# An antibody Fv against ribosome hibernation-promoting factor

A protein surface that mixes aromatic rings with charged side chains poses a double problem: its partner must cover the rings while leaving the charges paired or in water. The site studied here, a largely helical face of a betaproteobacterial ribosome hibernation-promoting factor (HPF/YfiA family), was such a surface. All structures and outcomes were computed, and none was tested by experiment.

Target sequence: MMQLDIQTNGFSITEGIRHYTTQRMQFALDRNDGQIIHARVSLADINGPRGGIDKRCQINLALVGQNNIVIEDTEADLYVAIDRASGRCERTLVRRLERLRQHSHDSATIKLADEE

Starting Fv: VH: DVQLQESGPSLVKPSQTLSLTCSVTGDSISKRYWSWIRKFPGNRLEYMGYVQSNGSTYYNPSLKSRISITRDTSKNQYYLDLNSVTTEDTATYYCANWILRYWGQGTLVTVSA VL: DIVLTQSPATLSVTPGNSVSLSCRASQSITLALHWYQQKSHESPRLLIKFVKSLLSGIPSRFSGSGSGTDFTLSINSVETEDFGMYFCQQGYTENKTFGGGTKLEIK

Modelled complex:
Amino acid sequence: MMQLDIQTNGFSITEGIRHYTTQRMQFALDRNDGQIIHARVSLADINGPRGGIDKRCQINLALVGQNNIVIEDTEADLYVAIDRASGRCERTLVRRLERLRQHSHDSATIKLADEE
Amino acid sequence: DVQLQESGPSLVKPSQTLSLTCSVTGDSISKRYWSWIRKFPGNRLEYMGYVQSNGSTYYNPSLKSRISITRDTSKNQYYLDLNSVTTEDTATYYCANWILRYWGQGTLVTVSA
Amino acid sequence: DIVLTQSPATLSVTPGNSVSLSCRASQSITLALHWYQQKSHESPRLLIKFVKSLLSGIPSRFSGSGSGTDFTLSINSVETEDFGMYFCQQGYTENKTFGGGTKLEIK
């Protein structure tokens, strides 16, 4: 069962940010949950009380039998960081799963070390 | 792929409960959030609510006193109950996943005496 | 509730010409705007998520733009299978809402 964990560092998450992050991640992971053990989204304000312009979104997907996908994006606006990180996460996940499908179709070994 | 199919009566009398079933294939309903949406005559779409993987629900405030969304994970089905219907509840009813990516074909329910 | 106002209500076009459909939100919804197509007797089909991201299998003649409150769906060189209803939908709030739709019809 896929689990989504949203963590914050350096600020309090609003329900709006939580809902938006959840929606972005559900679209990004959509039909691929069978390959995902869990997803973690870490949101941070790097500059803290100085009115920082650096909002970081880090996404860590733990995959079955593979290395994690780790995406990080830092922007002045937290929603933009979430948008870009989740978009890259989706594209990376799709490419990785497509490579696995090709290797499985060819009766390839379980070794998925980046031979691509 | 995920497929959804609505089933239930096409005619319901005023003051009765409208009850619909959504059958899901290609995914486990216990892992996802699942929605009901309706489309009125005149092409107005209304989001009705959803049920979470843990059984918790969200309902459109305009329907909150009349709506119930439940599930049966052993049958891979979830349900809509809309109480005390009037002719204004005549609509095509759709089941869909939470992000509204996968939709059923829709079922027209007419509320008439 | 967030109101989405679509315009025009009906758009008549000769196949081969290009069109743009407008969706305006009553408050900022950031990029949480999605576009659906619905043909007669069919369920809605998601075309574009988050303003501009095309779903797999959607022709590249479809594109989206905008942010905040003002959004556009563009169809370059309309084909006969493109006629039908188009709805925008906001996912910014838990109580999702839809626009009133634009009917795209043959001129």

Numbering runs sequentially along each chain. Binder residues are marked VH or VL, and unmarked residues belong to the target. Each variant was compared with the current lead, initially the starting Fv.

## 1. VH Y102N

VH Y102, in CDR-H3, only grazed the target's D30 and R31. Asparagine here left the binder no more or less sticky in the prediction and was not kept. It still brushed D30, while VH R32 gained a salt bridge to that residue. The ring apparently contributed little at this stage.

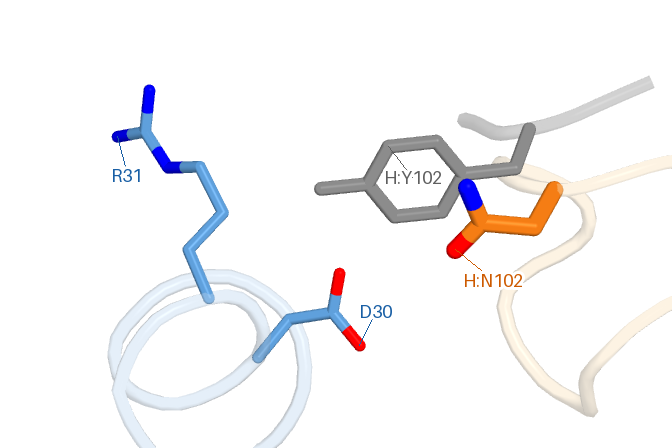
VH Y102N near target D30 and R31, with the old side chain gray, the new one orange and target residues blue. In every panel, a dashed line is a polar contact in that particular model; a bond that most other predictions lack is treated as absent in the text.

## 2. VH I99L

VH I99, also in CDR-H3, lay against Q26 and F27. Weaker binding was computed for leucine, so isoleucine stayed. Leucine reached the same residues, leaving the loss unexplained by contacts, although moving the side chain's branch point may have worsened the fit.

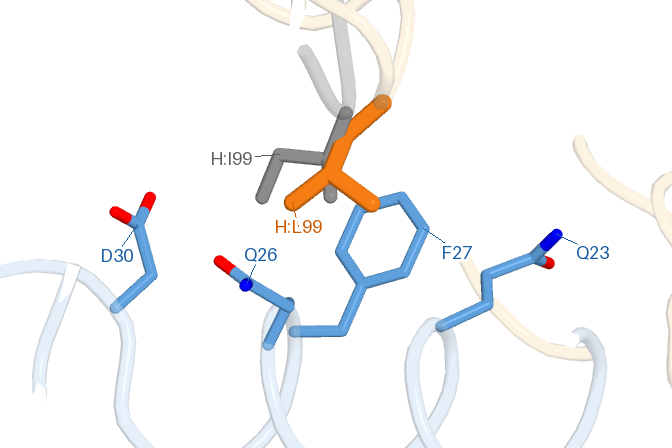
VH I99L with target Q23, Q26, F27 and D30.

## 3. VH N97S

VH N97 of CDR-H3 made only glancing contact with D30. With serine, the Fv was expected to bind about as before, and the lead was unchanged. Serine had no steady target partner, though VH R32 paired with D30 and VH R101 leaned on R31. The position seemed peripheral.

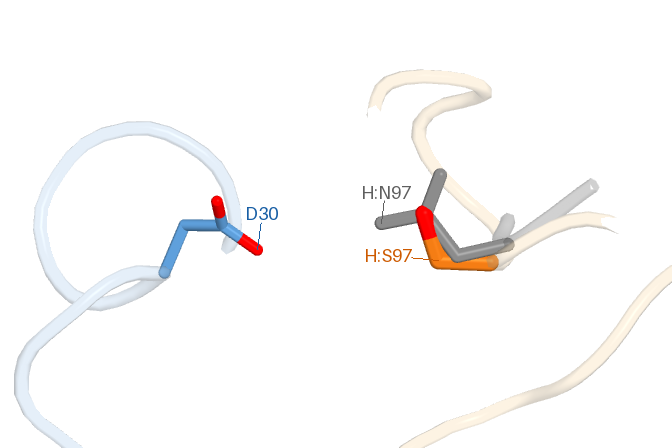
VH N97S beside target D30.

## 4. VL F50Q

VL F50, in CDR-L2, rested on Q23, R24 and F27. With glutamine included, the binder was predicted to fall far short of the current lead. No reliable binding geometry emerged. A flexible amide was probably a poor substitute for a flat, nonpolar ring.

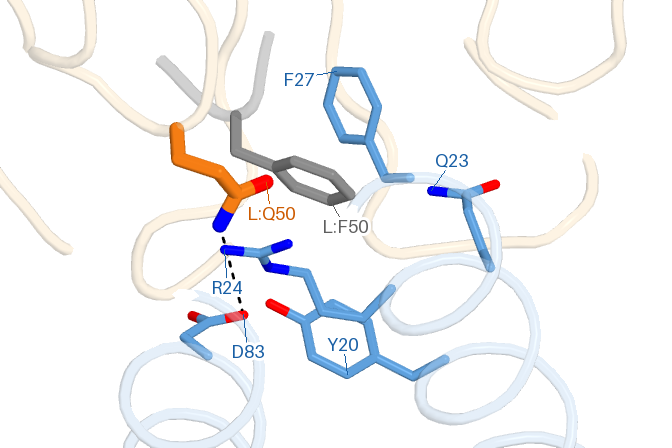
VL F50Q with target Y20, Q23, R24, F27 and D83.

## 5. VL F50D

The same ring, lying across Q23, R24 and F27, was exchanged for aspartate. This made the modelled Fv much less sticky, and the complex could not be placed with confidence. Any attraction to R24 presumably failed to repay the lost packing and the cost of stripping water from a carboxylate.

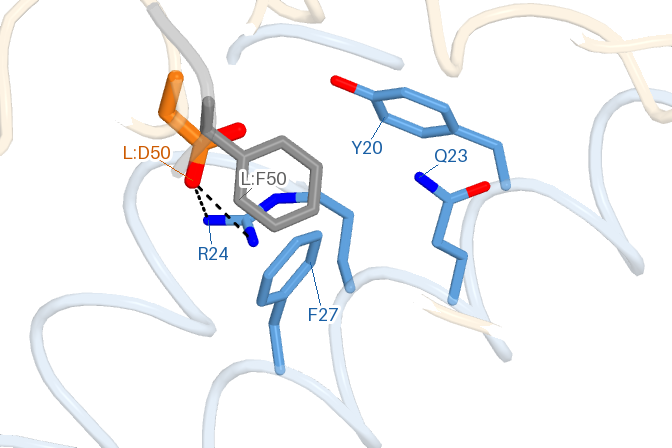
VL F50D with target Y20, Q23, R24 and F27.

## 6. VL G91K

VL G91, in CDR-L3, hydrogen-bonded through its backbone to H19 and Q23. Far weaker binding was computed for lysine, and glycine remained. The model found no dependable orientation. A backbone so close to the target helix probably left little room for a long side chain.

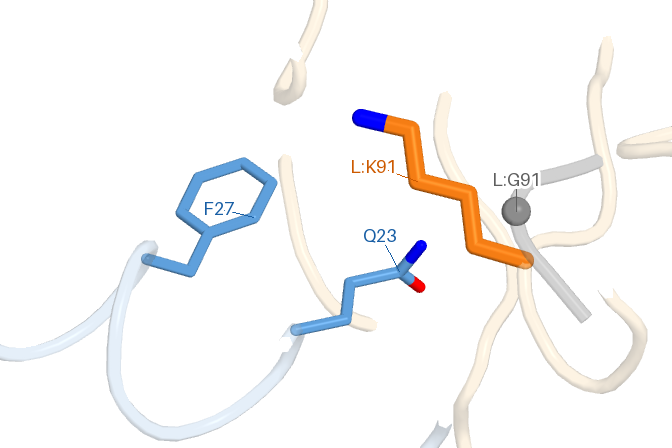
VL G91K with target Q23 and F27.

## 7. VL K49W

The framework residue VL K49 lay along F27 and formed a salt bridge with E90. Carrying tryptophan, the Fv was expected to bind much less readily, and the mutation was dropped. No convincing complex formed in the model. The bulky indole could not pair with E90 and may also have crowded the site.

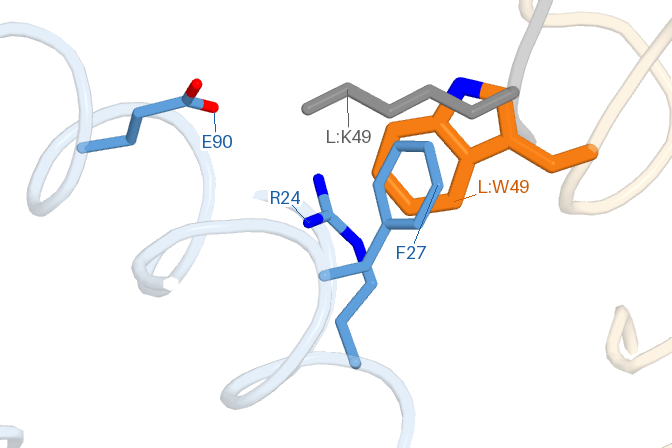
VL K49W with target R24, F27 and E90.

## 8. VL A32G

VL A32, in CDR-L1, pressed against Y20. With glycine in its place, the binder was predicted to outbind the current lead, which it replaced. Glycine scarcely reached Y20, but VL F50 now packed against that ring. Removing the methyl group may have let the aromatic side chains settle together.

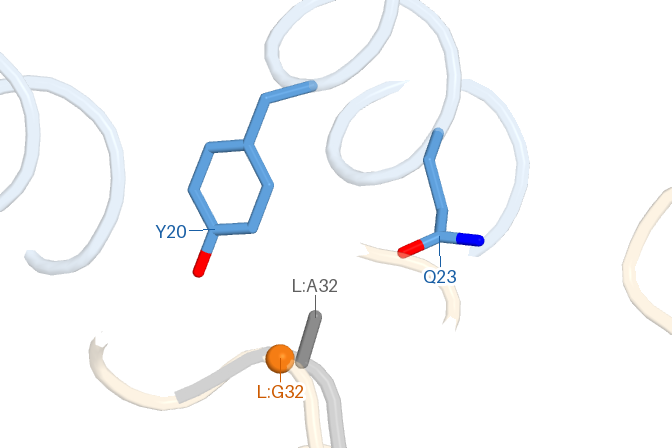
VL A32G with target Y20 and Q23.

## 9. VL F50L

VL F50 now spanned Y20, Q23, R24 and F27. Leucine rendered the binder far less sticky in the calculation and was discarded. It retained only R24 and F27, and VH I99 lost its packing on Q26. Together with the glutamine and aspartate variants, this suggested that the site needed a broad aromatic face as well as hydrophobicity.

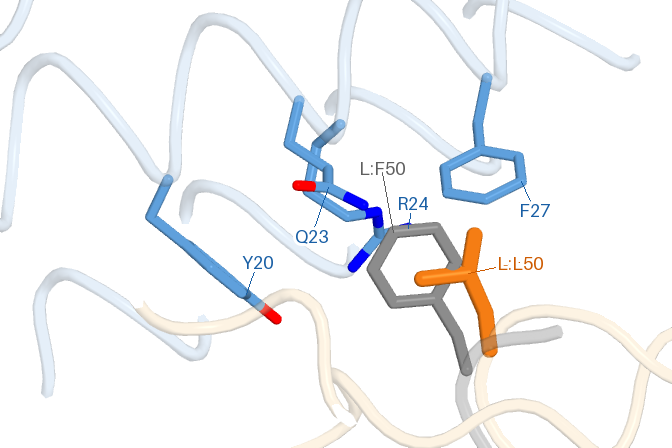
VL F50L with target Y20, Q23, R24 and F27.

## 10. VL G91T

VL G91, with its backbone bonds to H19 and Q23, was changed to threonine. The computed binding was weaker, so glycine was retained. Threonine packed against Q23 and hydrogen-bonded to it, but the H19 bond disappeared and VL F50 lost its hold on Y20. Even a small side chain seemed to disturb the close approach.

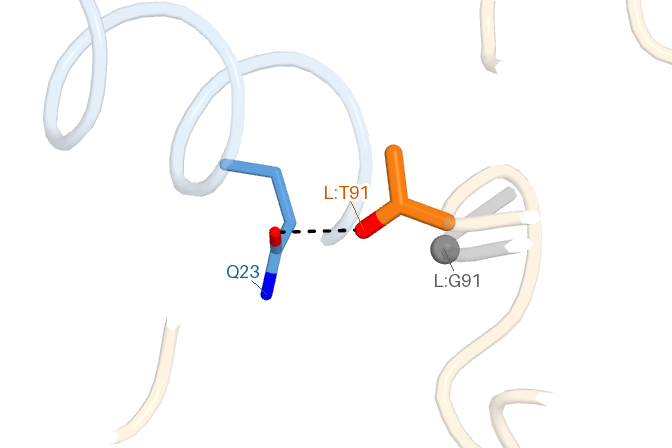
VL G91T beside target Q23.

## 11. VH I99W

VH I99, still against Q26 and F27, was replaced by tryptophan. The Fv was expected to bind far less readily, and isoleucine stayed. No trustworthy arrangement was found. As with leucine, the likely trouble was shape, here compounded by bulk.

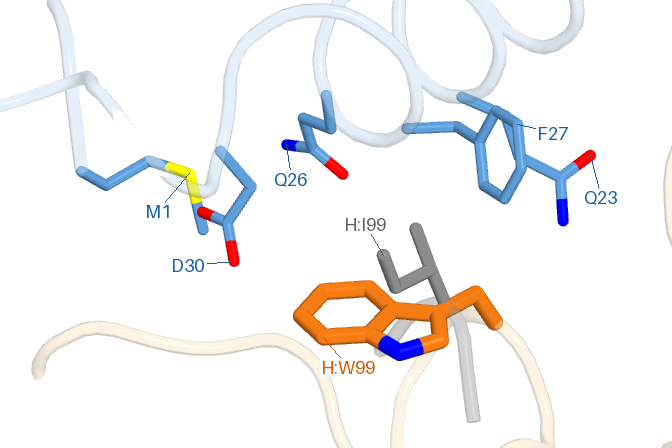
VH I99W with target M1, Q23, Q26, F27 and D30.

## 12. VL Y92F

VL Y92, in CDR-L3, packed against Y20 and Y79. With phenylalanine included, the binder was predicted to outbind the current lead, and the mutation joined VL A32G. The ring kept both partners, while VL F50 lost its packing on Q23. These contacts did not explain the gain, though shedding a hydroxyl may have made the ring cheaper to bury.

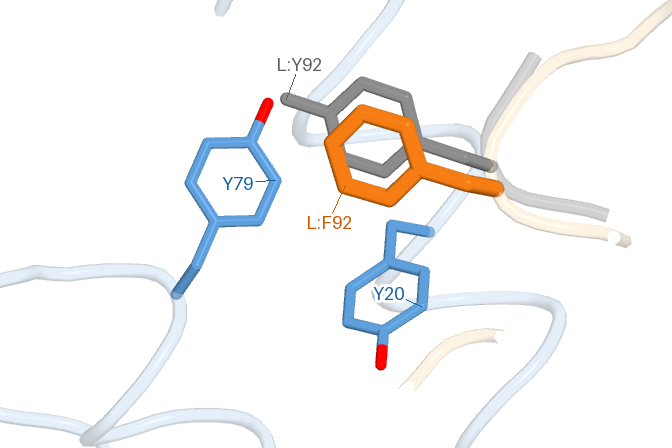
VL Y92F with target Y20 and Y79.

## 13. VL G91T alongside VL F92

Threonine again replaced VL G91, whose backbone still bonded to H19 and Q23. This time it made the modelled binder much less sticky, and glycine stayed. Threonine hydrogen-bonded to Q23 and VL L46 gained packing on F27, but the H19 bond was again absent. Crowding remained the likely cause, although the contacts did not show why the penalty grew.

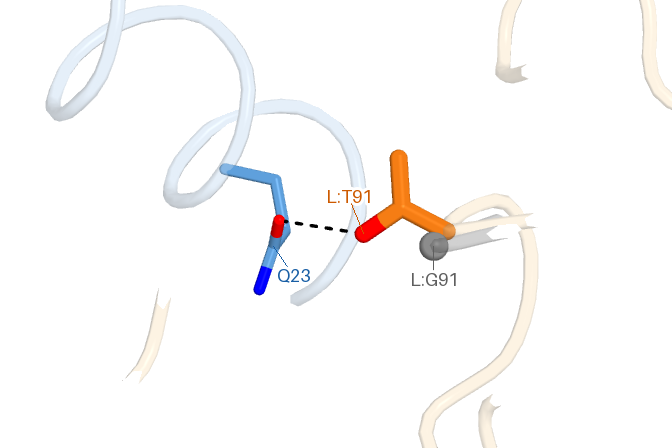
VL G91T beside target Q23.

## 14. VL K49E

Glutamate reversed the charge of VL K49, the partner of F27 and E90. Much weaker binding was computed, and lysine was kept. The Fv shifted, leaving the glutamate just brushing Y20. VH R101 lost a salt bridge to D30, VH Y102 a hydrogen bond to D30, and VL G91 its bond to Q23. Losing the pairing with E90, and facing repulsion instead, plausibly drove the movement.

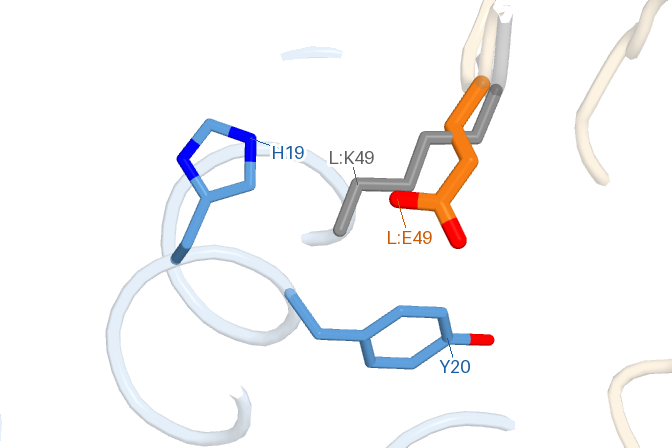
VL K49E with target H19 and Y20, the old binder laid onto the new pose.

## 15. VL T30R

VL T30, in CDR-L1, hydrogen-bonded to Y20 and lay against Y79. With arginine, the Fv was expected to bind more readily, and this variant became the current lead. Arginine gave up the Y20 bond, kept the Y79 packing and formed a salt bridge with D77, while VL F50 regained Q23. Its length probably let it cover the ring and reach the carboxylate at once.

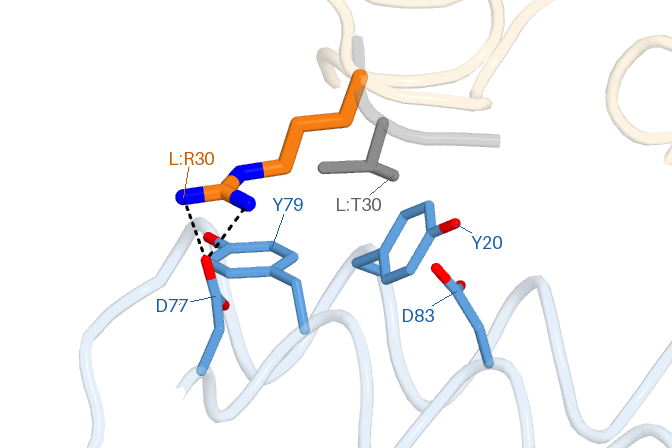
VL T30R with target Y20, D77, Y79 and D83.

## 16. VL K49I

VL K49, still on F27 and paired with E90, was changed to isoleucine. With this mutation, the binder was predicted to underperform the current lead by a wide margin, so lysine remained. Isoleucine kept the F27 packing without the salt bridge. VH Y33 picked up M1, but hydrogen bonds from VH Y102 to D30 and from the VL T93 backbone to H19 vanished. Every replacement for this lysine had removed the positive charge, suggesting that its pairing with E90 mattered.

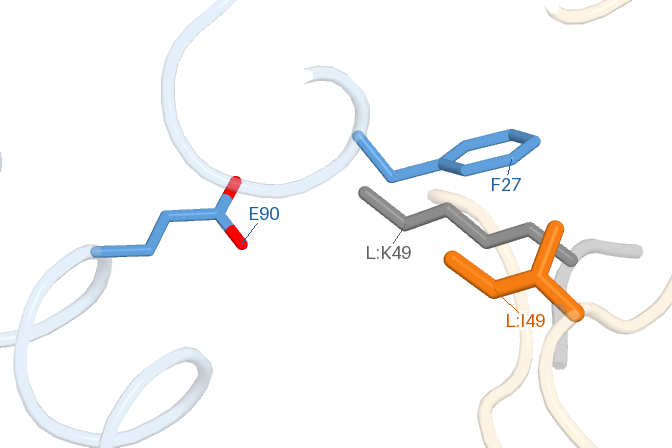
VL K49I with target F27 and E90.

## What the target wants from a binder

The best design combined VL A32G, VL Y92F and VL T30R with an unchanged VH. Its interface was modelled with confidence, and its predicted binding was far better than that of the starting Fv.

Final Fv: VH: DVQLQESGPSLVKPSQTLSLTCSVTGDSISKRYWSWIRKFPGNRLEYMGYVQSNGSTYYNPSLKSRISITRDTSKNQYYLDLNSVTTEDTATYYCANWILRYWGQGTLVTVSA VL: DIVLTQSPATLSVTPGNSVSLSCRASQSIRLGLHWYQQKSHESPRLLIKFVKSLLSGIPSRFSGSGSGTDFTLSINSVETEDFGMYFCQQGFTENKTFGGGTKLEIK

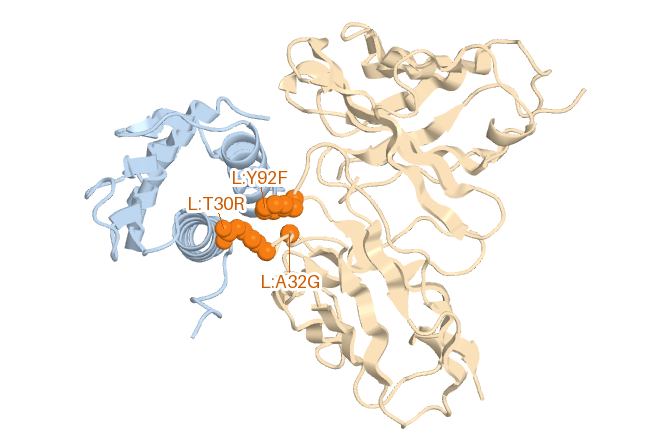
The final complex, with the target pale blue, the binder pale orange and side chains that differ from the start as orange spheres.

The predictions favored aromatic cover for the target's rings: VL F50 across Y20, Q23, R24 and F27, and VL F92 against Y20 and Y79. They favored glycine where space appeared tight, at VL 32 near Y20 and at VL 91, whose backbone bonded to H19 and Q23. Long, positive side chains suited places where a ring lay near an acid, with VL K49 serving F27 and E90, and VL R30 serving Y79 and D77.

In the heavy chain, the models preferred isoleucine at VH 99 against Q26 and F27. VH W98 covered H19, T22, Q23 and Q26, and VH R32 paired with D33, but neither was varied. VH 97 and VH 102 each tolerated the one polar substitution tried.

The predictions argued against nonaromatic residues at VL 50, added side chains at VL 91, loss of the positive charge at VL 49, and a rebranched or bulkier residue at VH 99.